Side-chain replacements in a minibinder against Campylobacter jejuni methyltransferase H

The target is ribosomal RNA large subunit methyltransferase H from Campylobacter jejuni subsp. jejuni serotype O:6. Its site combines helices and loops bearing aromatic, aliphatic and charged side chains, which a 91-residue minibinder meets with its first and third helices.

Target sequence: MQVNIFCIQKSDEFKTWSEKYSKLISKYATLKEINVFNKKIALAQNLNAIEAKKSYEEAFMPYKKGYCIALDEKGKDLTSIEFAKLIQDKNELSFFIGGAYGLREEFNQSLDFRLSLSKLTLAHQFVKTLLLEQIYRAFCINNNHPYHK

Starting binder: GLTKAEKDEIAANRTKAGFETLSSKNAGTQDGLEEAFEKEGDKKKLKKLKKLMKDLKKLRKAVRGDPDMTLKQATNSMKQLHSIMTDTAML

Every structure and binding outcome here is predicted rather than measured. Each design is built on the current lead, the best so far, and compared with it.

With p.Gly18Ile/p.Met90Phe in place, predicted binding falls sharply. In the starting binder, Gly18 on helix 1 grazes target Leu120, and Met90 on helix 3 rests against target Lys20 and Leu24. The variant cannot be placed reliably on the target, so neither replacement can be singled out.

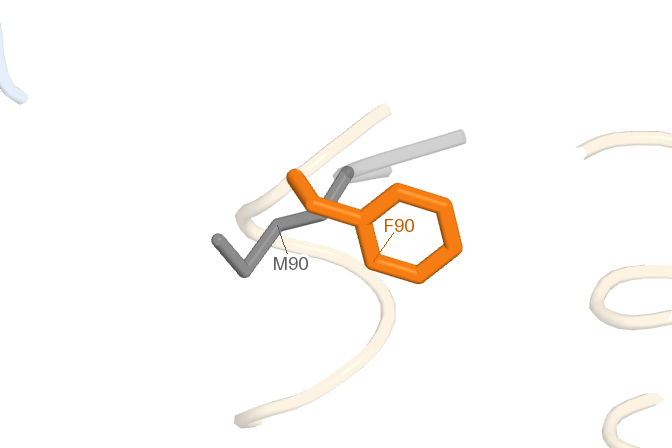
Close-up of p.Met90Phe with the old binder overlaid on the new pose, old side chain gray and new orange; target residues, otherwise blue, are too distant to appear. Each close-up shows one of several predicted models, with close polar atoms joined by dashes; a bond that most other predictions lack is treated as absent in the text.

Judged against the current lead, still the starting binder, p.Asp31Tyr confers diminished predicted binding. Neither side chain at this helix 1 position holds a steady target contact. Elsewhere, binder His82 loses target Thr129 and binder Met85 gains target Glu133, but these shifts do not clearly explain the decline.

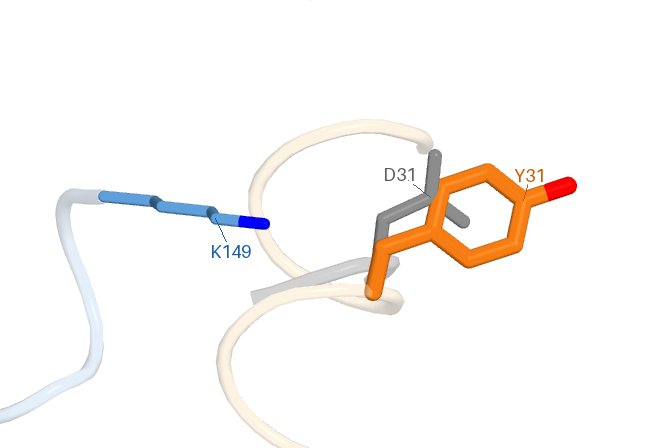
The p.Asp31Tyr replacement with target Lys149.

For the p.Ser83Lys variant, modelled binding strength shrinks greatly. Binder Ser83 on helix 3 hydrogen-bonds to target Trp17, whereas lysine only lies against the ring. Binder Lys79 and His82 also lose their packing with Trp17, suggesting that a long side chain here unsettles its neighbours.

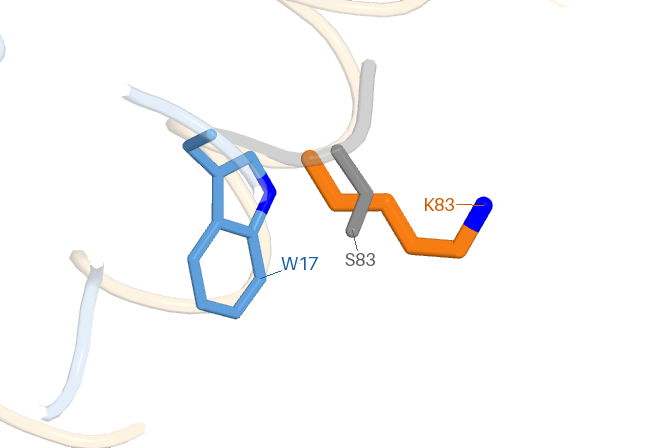
The p.Ser83Lys replacement with target Trp17.

Variant p.Met90Glu brings a predicted affinity gain and becomes the current lead. Glutamate keeps the contact with target Leu24 but gives up methionine's packing against target Lys20. No new salt bridge appears, and the contacts leave the gain unexplained.

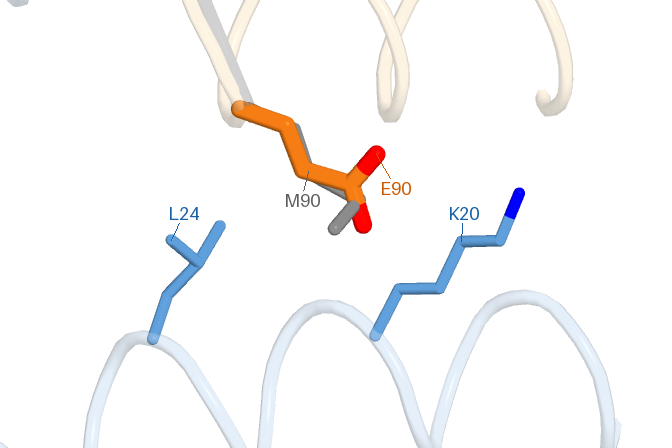
The p.Met90Glu replacement with target Lys20 and Leu24.

With p.Thr86Val in place, predicted binding stays level, and the lead stands. Valine is close to threonine in shape, and from helix 3 both sit against target Trp17, Lys20 and Tyr21. The variant adds a backbone hydrogen bond to Tyr21. The threonine hydroxyl appears dispensable.

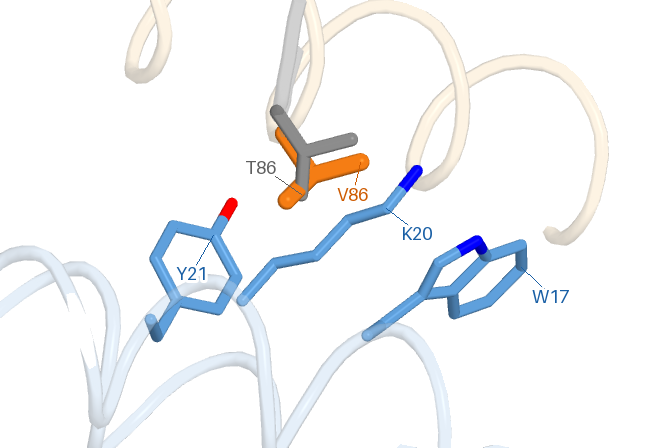
The p.Thr86Val replacement with target Trp17, Lys20 and Tyr21.

Against the current lead, p.Arg14Gln/p.Lys25Leu confers much weaker computed binding. On helix 1, Arg14 only brushes target Thr121, while glutamine packs with Thr121 and Leu122. Leucine at binder position 25 stays against target Arg137 and removes a pairing of like charges, but cannot make lysine's hydrogen bond to target Ser80. Either replacement, or both, could be responsible.

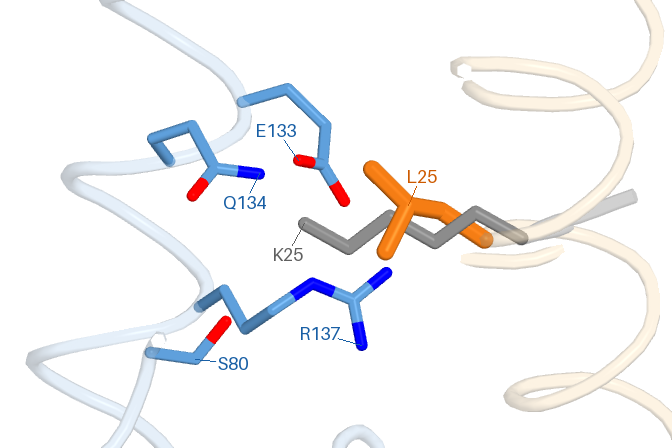
The p.Lys25Leu replacement with target Ser80, Glu133, Gln134 and Arg137.

For the p.Gly18Leu variant, predicted binding strength grows slightly, and the replacement is carried forward. Glycine hardly reaches target Leu120 and Leu122, whereas leucine settles among target Leu122, Phe126 and Leu130. Covering this hydrophobic patch probably supplies the benefit. Isoleucine branches closer to the backbone and may fit differently, but its earlier pairing with another replacement prevents a clean comparison.

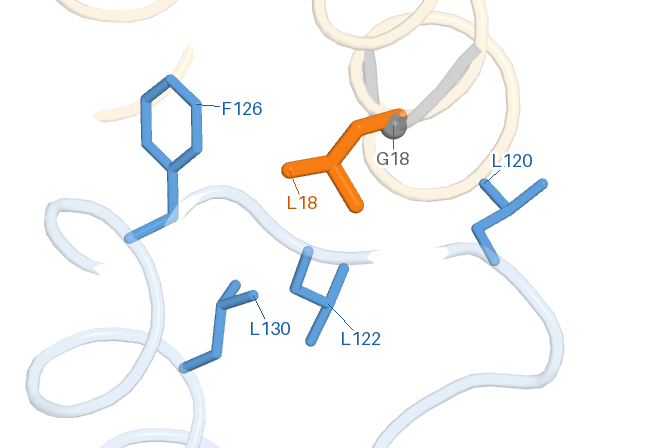
The p.Gly18Leu replacement with target Leu120, Leu122, Phe126 and Leu130.

Variant p.Leu22Val leaves predicted affinity about even and is not kept. Both side chains reach target Leu130 from helix 1, so a smaller aliphatic group seems sufficient. The hydrogen bond from binder Ser83 to target Trp17 disappears without evident cost.

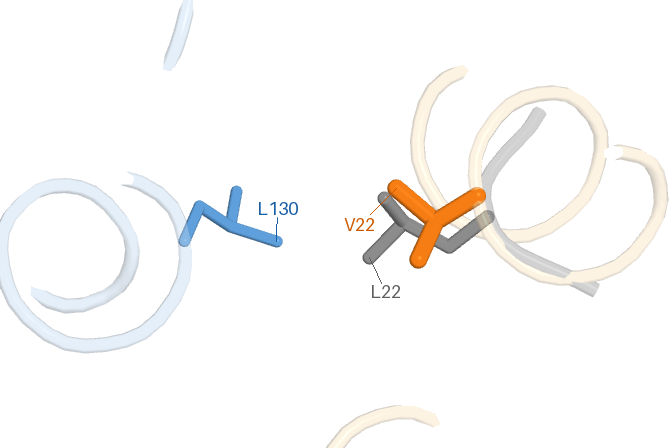
The p.Leu22Val replacement with target Leu130.

With p.Thr21Glu/p.His82Phe in place, predicted binding rises, and both replacements join the lead. On helix 1, Thr21 skims target Leu120, while glutamate packs against it and hydrogen-bonds to target Ser118. On helix 3, phenylalanine retains histidine's contacts with target Phe14, Trp17 and Thr129 and adds Phe126 and Leu130. A nonpolar ring plausibly suits this largely hydrophobic pocket, although the gain belongs to the pair.

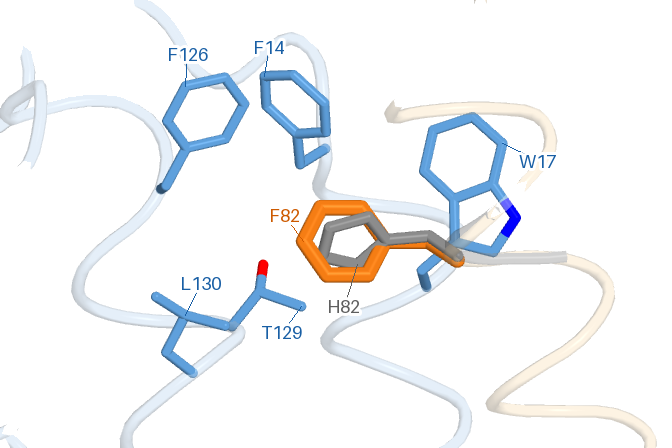
The p.His82Phe replacement with target Phe14, Trp17, Phe126, Thr129 and Leu130.

Judged against this lead, p.Phe82Tyr confers no real change in modelled binding, so phenylalanine stays. Tyrosine holds on to target Phe14, Trp17 and Thr129 and trades Phe126 and Leu130 for Tyr21. The pocket apparently accepts either ring.

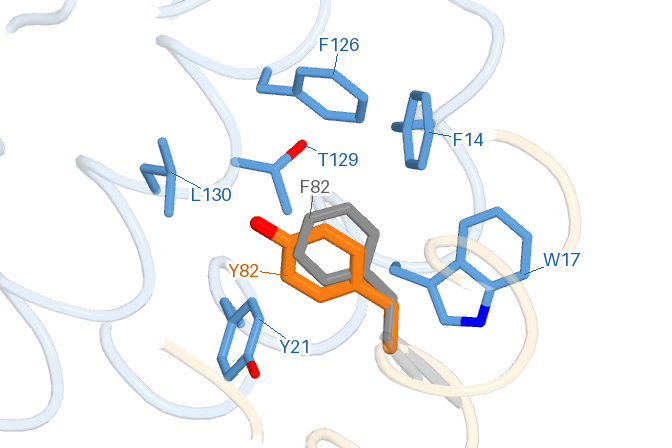
The p.Phe82Tyr replacement with target Phe14, Trp17, Tyr21, Phe126, Thr129 and Leu130.

For the p.Arg14His variant, predicted binding strength persists, leaving the lead unchanged. Histidine leans on target loop residue Thr121 as arginine does, which suggests that this contact does not need arginine's length or full charge.

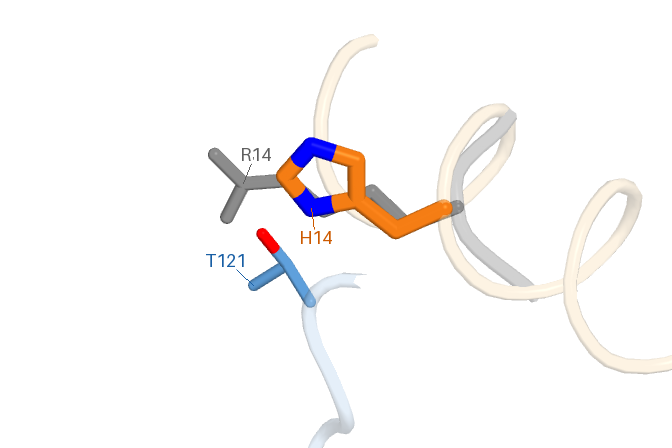
The p.Arg14His replacement with target Thr121.

Variant p.Lys79Met/p.Ser83Tyr shows a large predicted affinity loss. Methionine preserves lysine's packing with target Phe14 and Trp17, while tyrosine exchanges serine's hydrogen bond to Trp17 for packing. Over on helix 1, Leu18 and Glu21 lose target Leu120. Bulk at binder position 83 would fit both this result and the lysine one, though a contribution from Met79 cannot be excluded.

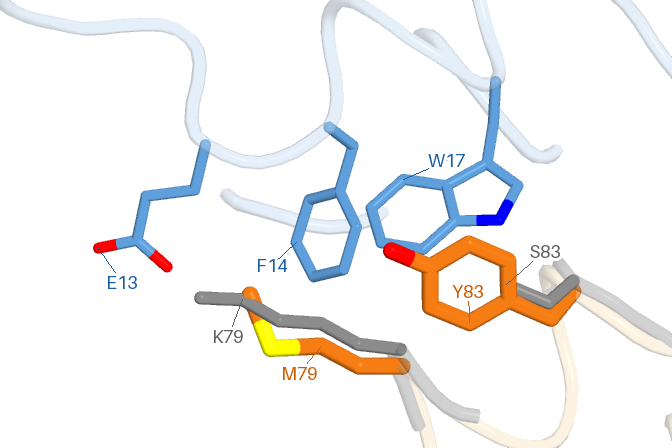
The p.Lys79Met/p.Ser83Tyr replacements with target Glu13, Phe14 and Trp17.

With p.Thr29Phe in place, computed binding falls. Thr29 on helix 1 hydrogen-bonds to target Arg137 and touches Tyr147. Phenylalanine lies against target Pro146 and Tyr147 but has no hydroxyl for that bond. Binder Lys25 also loses its bond to target Ser80, so the ring may be disturbing a small polar network.

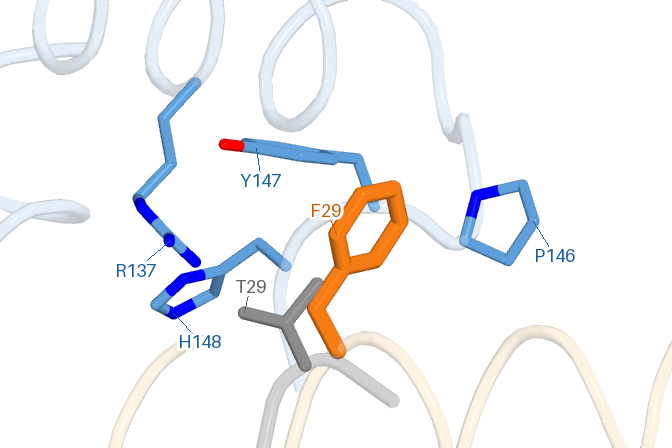
The p.Thr29Phe replacement with target Arg137, Pro146, Tyr147 and His148.

Compared with the current lead, p.Met85Leu confers essentially unchanged predicted binding and is set aside. Methionine on helix 3 makes only glancing contact with target Tyr21 and Glu133, and leucine just grazes Tyr21. So marginal a position probably has little to lose from a conservative swap.

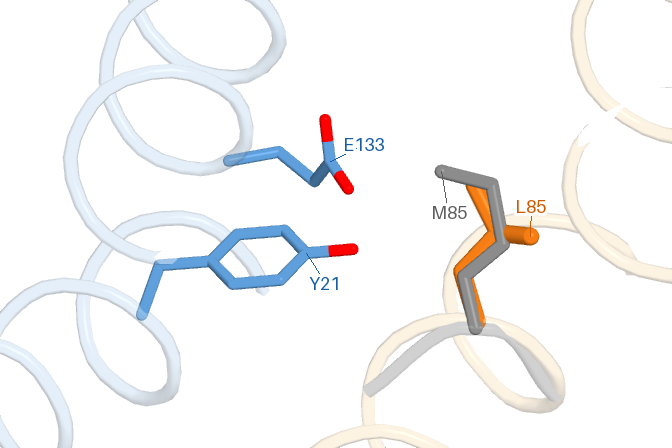
The p.Met85Leu replacement with target Tyr21 and Glu133.

For the p.Glu90Phe variant, expected binding strength holds, and the lead keeps glutamate. Phenylalanine adds target Lys20 and Lys23 to the existing Leu24 contact, while binder Ala89 loses target Tyr136. Negative charge therefore seems unnecessary here. This also casts suspicion on Ile18 in the first design, although the surrounding sequence differs.

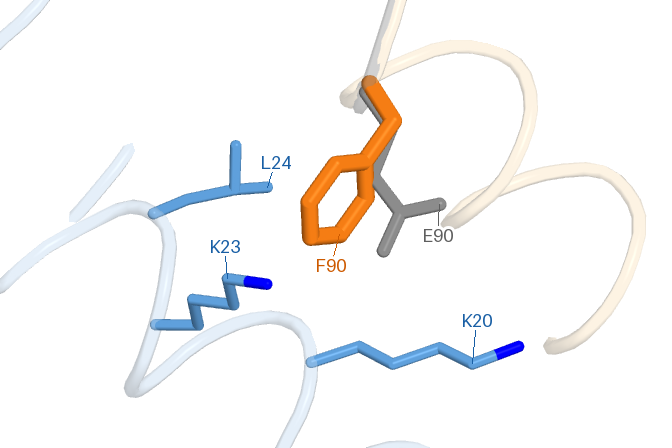
The p.Glu90Phe replacement with target Lys20, Lys23 and Leu24.

Variant p.Asp31Gln roughly matches the lead in predicted affinity and is not adopted. Both side chains scarcely reach target Lys149, consistent with an edge position where a neutral polar residue serves as well as an acidic one.

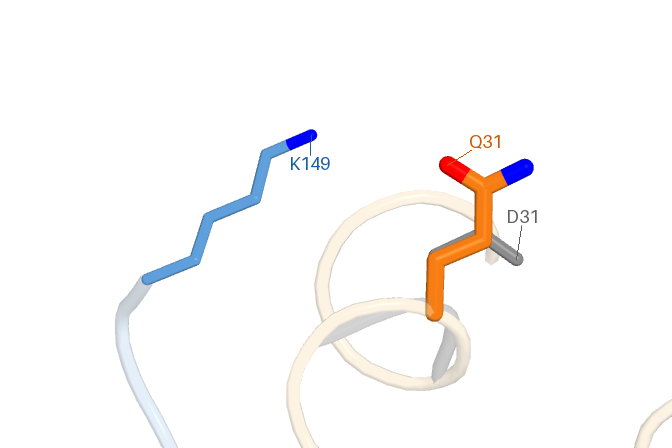
The p.Asp31Gln replacement with target Lys149.

With p.Phe82Thr in place, predicted binding drops. Threonine still meets target Phe14 and Trp17 but no longer reaches Phe126, Thr129 or Leu130, and binder Leu18 loses target Leu120 and Leu130. This single replacement supports the inference that the pocket needs a large ring to fill it.

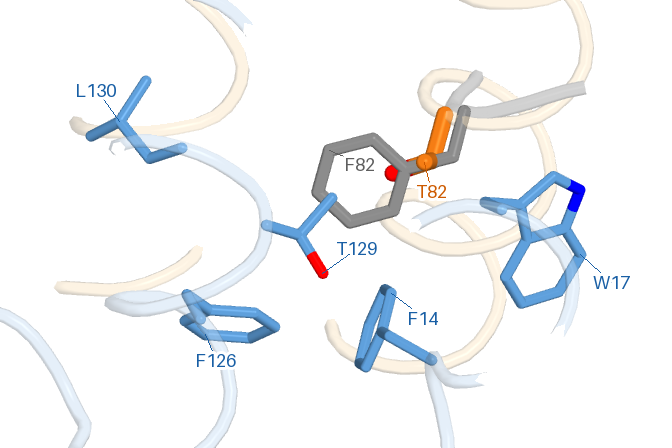
The p.Phe82Thr replacement with target Phe14, Trp17, Phe126, Thr129 and Leu130.

Judged against the current lead, p.Asn76Asp/p.Thr86Val confers no appreciable change in computed binding, and neither is kept. Position 76 on helix 3 has no lasting target contact with either side chain. Valine again reproduces threonine's packing against target Trp17, Lys20 and Tyr21, so shape seems to be what counts there.

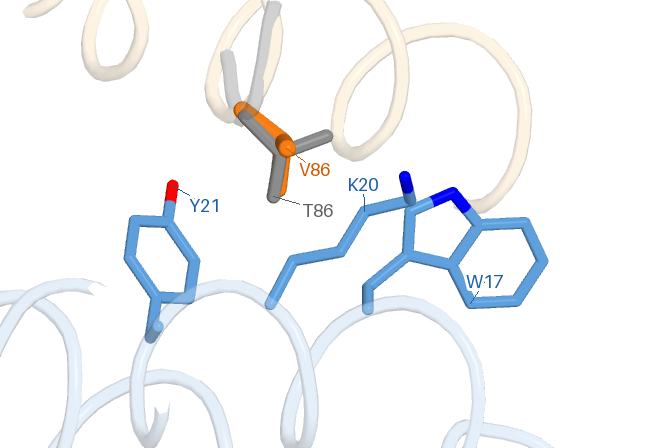
The p.Thr86Val replacement with target Trp17, Lys20 and Tyr21.

The best design overall is p.Gly18Leu/p.Thr21Glu/p.His82Phe/p.Met90Glu. It is predicted to bind far better than the start, with a confidently modelled interface.

Final binder: GLTKAEKDEIAANRTKALFEELSSKNAGTQDGLEEAFEKEGDKKKLKKLKKLMKDLKKLRKAVRGDPDMTLKQATNSMKQLFSIMTDTAEL

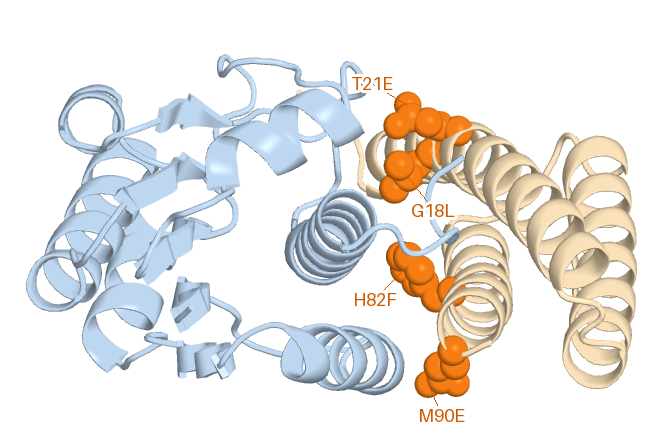
The whole final complex, target pale blue and binder pale orange, with side chains that differ from the start as orange spheres.

For this target, the predictions favor a well-filled hydrophobic centre. That means phenylalanine or tyrosine at binder position 82, against target Phe14 and Trp17, and, more modestly, leucine at 18, against target Leu122, Phe126 and Leu130. Leucine or valine serves at binder position 22, and threonine or valine at 86. At binder position 90, glutamate is favored over methionine, and phenylalanine does about as well as glutamate.

Around that centre, the favored design keeps hydrogen bonds from binder Glu21, Lys25 and Thr29 to target Ser118, Ser80 and Arg137 respectively, though only position 29 is tested alone. Binder position 83 is best left as serine, probably for its small size, since its hydrogen bond can vanish without penalty. The predictions argue against long or bulky side chains at binder position 83, threonine at 82, phenylalanine at 29 and tyrosine at 31, and against the pairs p.Gly18Ile/p.Met90Phe and p.Arg14Gln/p.Lys25Leu.